How can one small protein cover a surface that mixes aromatic rings, small nonpolar side chains, exposed backbone and charged groups? Burying the oily parts is favorable, but polar groups stripped of water need new partners. This is the problem a 91-residue minibinder faces on its target, a 4Fe-4S ferredoxin iron-sulfur binding domain-containing protein.

Target sequence: MKVLMVDIDKCTGCRACEYACSFAHNGDFNPLNSRIHISEFLDDFVFVPTYCTQCNEAYCVDVCPTKALGRSQSGIVELDYNKCIGCKQCVIACPWGNIKLSSDSKRVIKCDLCGGDPKCVKVCHAGALEFVDVEDAVLDKQIRAAANLKRTAMVGV

Starting binder: SELFRYRHELNIPGMNPDDNEDYQLVMIILATMIHMVREQLLEMGKSPEEIEERIAKLEERGKILIEMYKNGVSIEEMKKIFREMKKMVLQ

All structures and outcomes here are computed predictions, plausible but unconfirmed by measurement. Every mutation is in the binder, and each mutant is built on and compared with the running best, initially the starting design.

## Mutant 1

Glu21, in binder helix 1, forms a salt bridge with the target's Lys119. Should Glu21→Arg be expected to bind worse than the running best?

Prediction: Yes, far worse. The model finds no reliable placement for the binder. Putting a positive charge beside lysine probably turns attraction into repulsion.

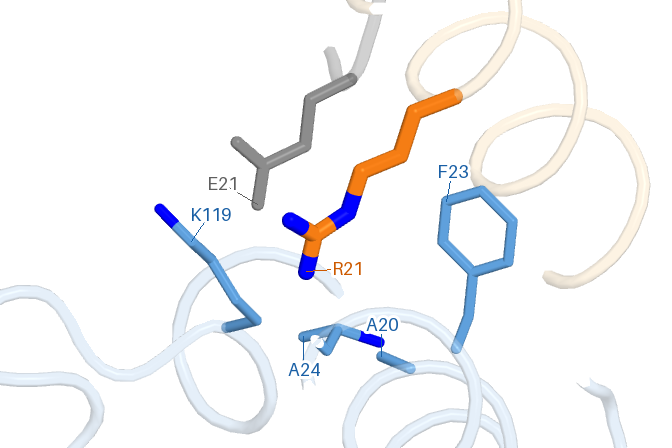
Glu21→Arg laid onto the earlier pose, with the old side chain gray, the new one orange, and target Ala20, Phe23, Ala24 and Lys119 blue. Each close-up shows one of several predicted models, with close polar atoms joined by dashes; the text follows the consensus of the predictions, so the two can differ.

## Mutant 2

Leu25, in helix 1, rests against target Lys119, Lys122 and Val123. Which way does predicted binding move with Leu25→Lys?

Prediction: Sharply downward. No dependable pose emerges. Leucine plausibly suits the valine and the lysines' hydrocarbon stems, where another positive charge would be costly.

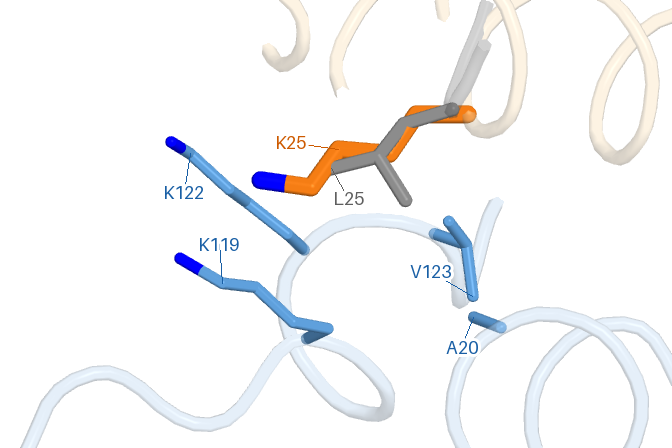
Leu25→Lys laid onto the earlier pose, with target Ala20, Lys119, Lys122 and Val123.

## Mutant 3

Glu43, in helix 1, has no consistent contact with the target. Is Glu43→Ala predicted to bind more tightly?

Prediction: Yes, and it becomes the running best. Alanine makes no consistent contact either, so the contacts leave this gain unexplained.

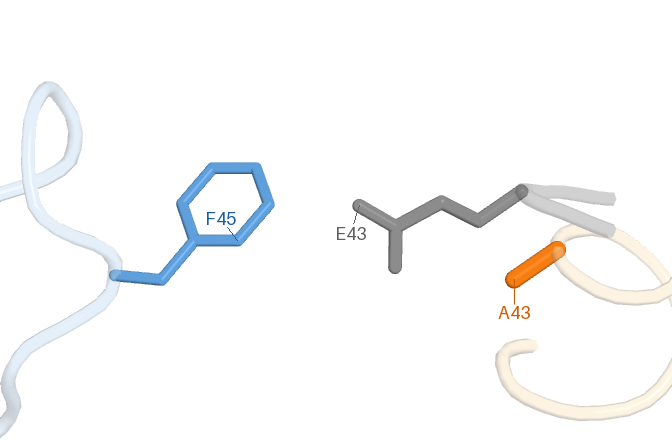
Glu43→Ala, with target Phe45.

## Mutant 4

The binder's loop residue Glu9 touches target Asn30, and Glu21 lies against target Lys119. Should we expect worse binding from Glu9→Leu with Glu21→Tyr?

Prediction: Yes, much worse. The binder's position becomes uncertain. Losing the acid near Lys119 may contribute, but the two mutations cannot be separated.

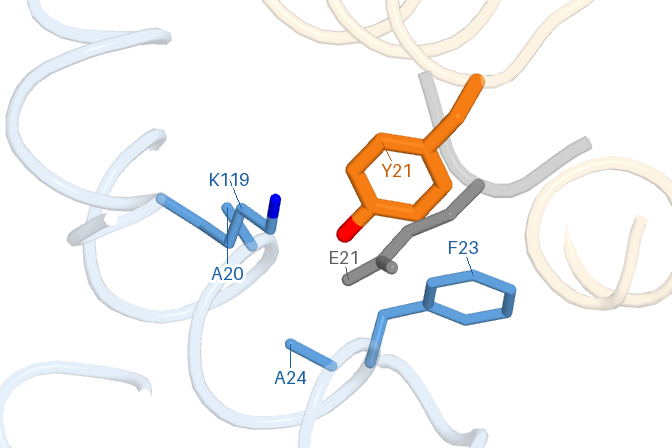
Glu21→Tyr, with target Ala20, Phe23, Ala24 and Lys119.

## Mutant 5

Asp22, in helix 1, forms a salt bridge with target Lys122. Lys79, in helix 3, hydrogen-bonds to that residue's backbone and touches target His125. Where do Asp22→Glu and Lys79→Asn take modelled binding?

Prediction: Far downward. There is no trustworthy pose to inspect. Asparagine may be too short to reach the backbone, or the longer acid may fit poorly.

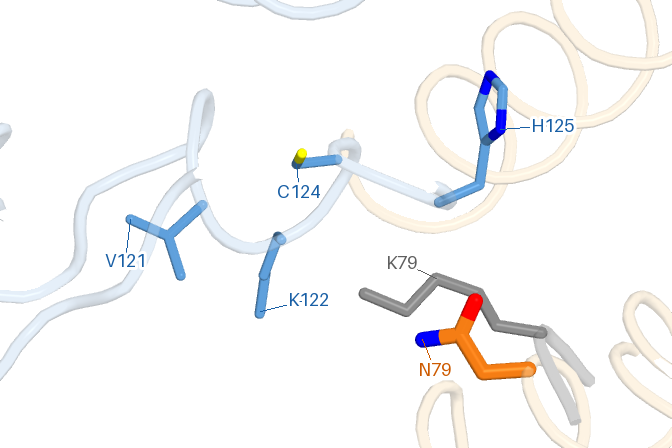
Lys79→Asn laid onto the earlier pose, with target Val121, Lys122, Cys124 and His125.

## Mutant 6

Thr32, in helix 1, sits against target Cys14, Ala16 and Tyr19 and hydrogen-bonds to target His125. Does Thr32→Ser tighten predicted binding?

Prediction: Yes, and it joins Ala43 in the running best. Serine keeps only the Ala16 and Tyr19 contacts. The binder shifts, its Ile28 reaches target Val123, and its Glu21 replaces Asp22 as the partner of target Lys122. Removing a methyl group may let the helix settle more comfortably.

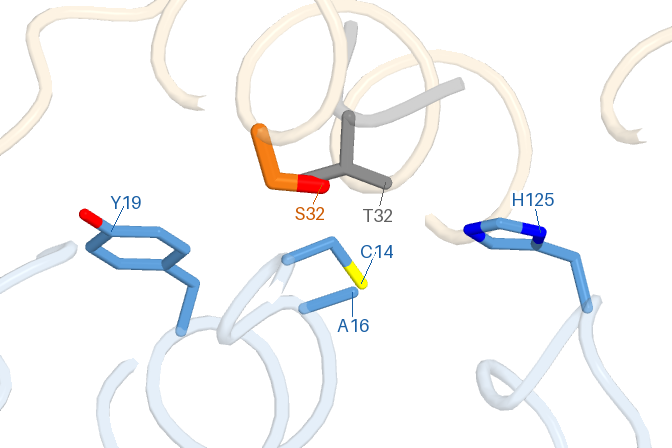
Thr32→Ser, with target Cys14, Ala16, Tyr19 and His125.

## Mutant 7

Ile12, in the binder's loop, meets target Phe29, while Gln24, in helix 1, meets target Phe23. Is Ile12→Pro with Gln24→Lys expected to bind worse?

Prediction: Yes, by a wide margin. Lysine still touches Phe23, but proline loses Phe29. The pose moves, and binder His8 loses a backbone hydrogen bond with target Tyr19. Proline may distort the loop, though the added charge could also matter.

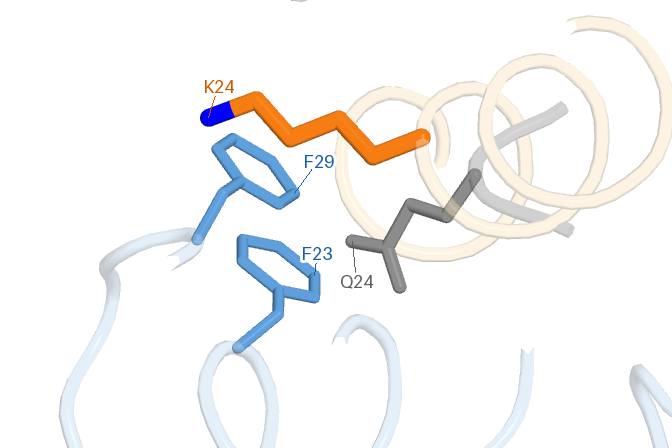
Gln24→Lys, with target Phe23 and Phe29.

## Mutant 8

Binder Glu21 now bridges target Lys119 and Lys122, close to the like charge of target Asp117. In which direction does Glu21→Gln move computed binding?

Prediction: Steeply downward. Glutamine only grazes target Phe23, Ala24 and Lys119, and several contacts of the binder's loop disappear. Since the size is similar, the missing negative charge is the likely cause.

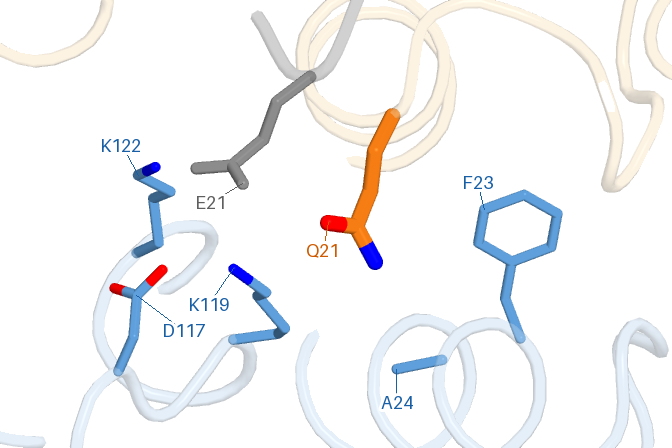
Glu21→Gln, with target Phe23, Ala24, Asp117, Lys119 and Lys122.

## Mutant 9

Leu10, in the binder's loop, leans on target Tyr19 and shares a backbone hydrogen bond with target Phe29. Met36, in helix 1, covers target Thr12 and Cys14. Is Leu10→Ala with Met36→Thr predicted to bind more tightly?

Prediction: No, binding is far weaker. Alanine holds no lasting contact, and threonine merely brushes Thr12 and Cys14. Lost packing at either position could be responsible.

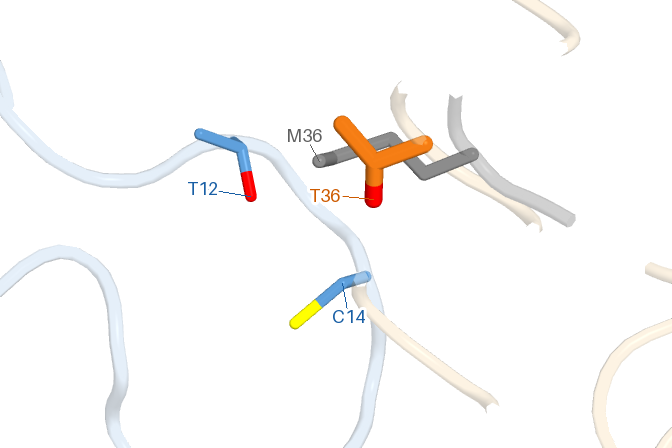
Met36→Thr, with the old binder laid onto the new pose beside target Thr12 and Cys14.

## Mutant 10

Glu9, in the same loop, lies against target Asn30. Should Glu9→Lys be expected to weaken binding?

Prediction: Yes, greatly. Lysine finds no regular partner, and binder Ile28 loses target Val123 while gaining Tyr19. Glutamate may help position the loop, which would also fit the Glu9→Leu double mutant.

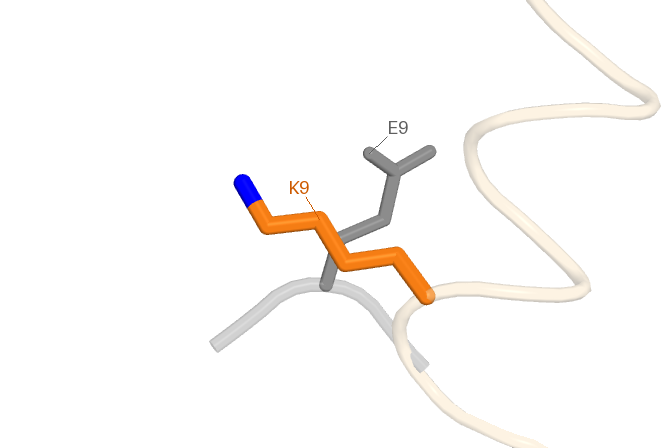
Glu9→Lys, with no target residue near enough to draw.

## Mutant 11

Binder Met36 contacts target Thr12 and Cys14, while Lys86, in helix 3, scarcely reaches Thr12. Which way does predicted binding go with Met36→Ser and Lys86→Arg?

Prediction: Strongly upward, and both mutations enter the running best. Serine keeps Cys14, arginine settles against Thr12, and binder Met33 gains target His125. The smaller residue may make room for arginine, but neither mutation can be credited alone.

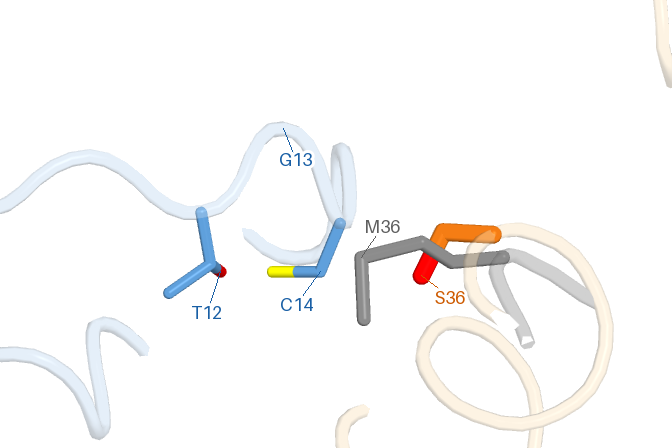
Met36→Ser, with target Thr12, Gly13 and Cys14.

## Mutant 12

In helix 1, Ser32 touches target Ala16 and Tyr19, and Glu39 sits near another acid, target Glu40. Do Ser32→Val and Glu39→Ile give tighter modelled binding?

Prediction: No, much weaker. Valine adds a contact with target Cys14, isoleucine has no stable partner, and binder Met33 loses target His125. Bulk at position 32 may outweigh any relief of repulsion, although Ile39 could itself be unfavorable.

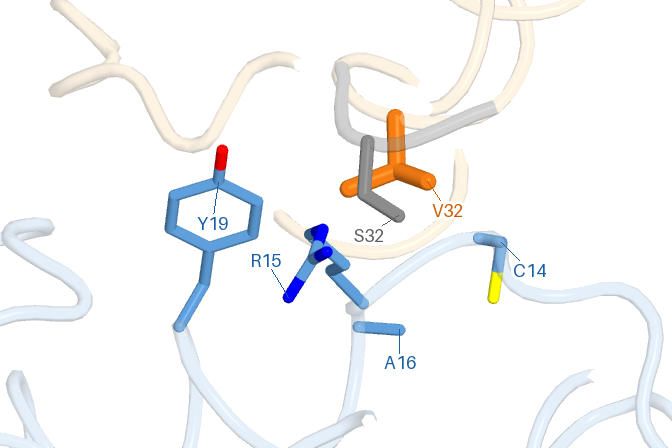
Ser32→Val, with target Cys14, Arg15, Ala16 and Tyr19.

## Mutant 13

Binder Leu10 now nestles against target Tyr19 and Phe29, with its backbone bonded to the latter. Is Leu10→Tyr expected to bind worse than the running best?

Prediction: Yes, worse. Tyrosine keeps Tyr19 and the backbone bond but gives up the packing against Phe29, and binder His8 loses its hydrogen bond with Tyr19. The rigid ring probably fits these aromatics less well than leucine.

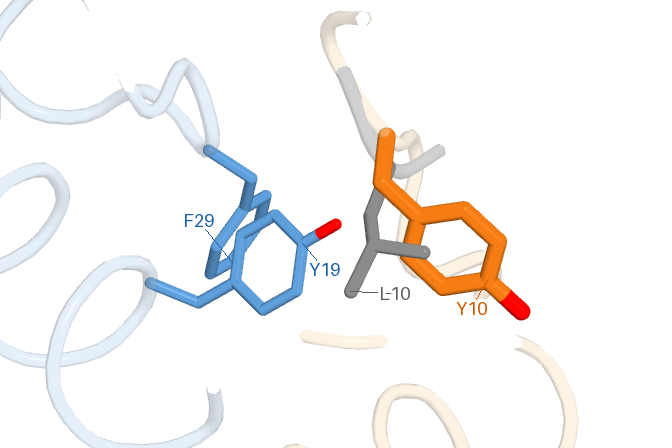
Leu10→Tyr, with target Tyr19 and Phe29.

## Mutant 14

Binder Glu21 still pairs with target Lys119 and Lys122. How does computed binding move with Glu21→Gly?

Prediction: Far downward. Both salt bridges vanish, glycine just skims target Phe23, and the binder shifts. As with the other replacements here, lost charge is a likely reason, and glycine may also loosen the helix.

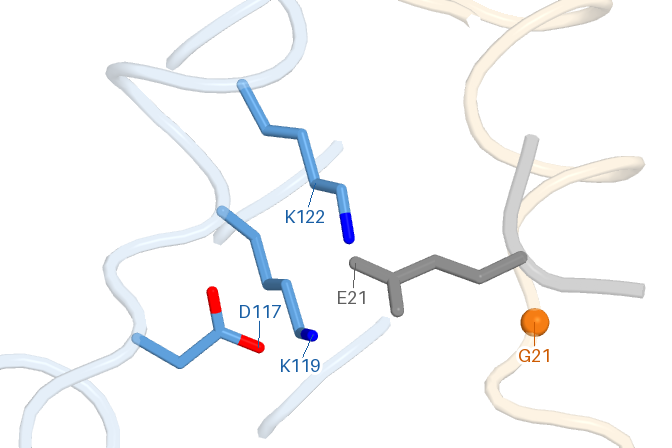
Glu21→Gly, with target Asp117, Lys119 and Lys122.

## Mutant 15

Binder Ser32 rests on target Ala16 and Tyr19. Is Ser32→Met predicted to bind more tightly?

Prediction: No, far more weakly. Methionine touches both and also target Cys14, but the pose changes, parting binder Tyr6 from target Arg15 and binder Arg7 from target Leu32. The long side chain probably pushes the helix out of place.

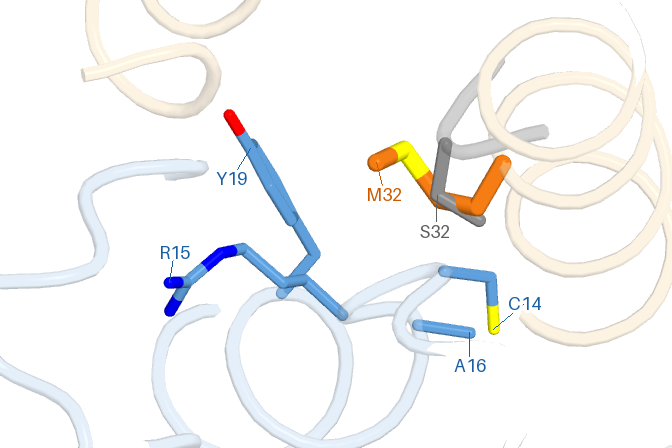
Ser32→Met, with target Cys14, Arg15, Ala16 and Tyr19.

## Which design ranks highest?

Mutant 11, carrying Thr32→Ser, Met36→Ser, Glu43→Ala and Lys86→Arg, is predicted to bind far better than the start, with a confidently modelled interface.

Its sequence: SELFRYRHELNIPGMNPDDNEDYQLVMIILASMIHSVREQLLAMGKSPEEIEERIAKLEERGKILIEMYKNGVSIEEMKKIFREMRKMVLQ

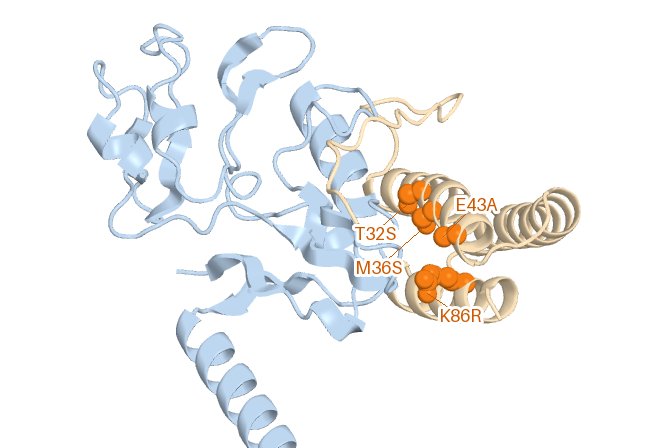
The final complex, with the target pale blue, the binder pale orange and side chains that differ from the start as orange spheres.

## What does this target want from a binder?

The predictions favor glutamate at binder position 21, facing target Lys119 and Lys122, and nonpolar leucine at 25, against target Val123. In the loop, they favor keeping Glu9 beside target Asn30, and Leu10 against target Tyr19 and Phe29. Position 32 does best with a small serine, even though larger residues touch more of the target.

Support for binder Ser36 and Arg86, near target Cys14 and Thr12, comes only from paired mutations, as does support for keeping Ile12 and Lys79. Alanine is favored over glutamate at 43, and in the final model it lies against target Phe45. Binder Ile28, Ile29 and Met33 supply further nonpolar packing, though none is varied here.

The predictions argue against removing the acid at 21, placing lysine at 9 or 25, putting tyrosine at 10, or adding bulk at 32.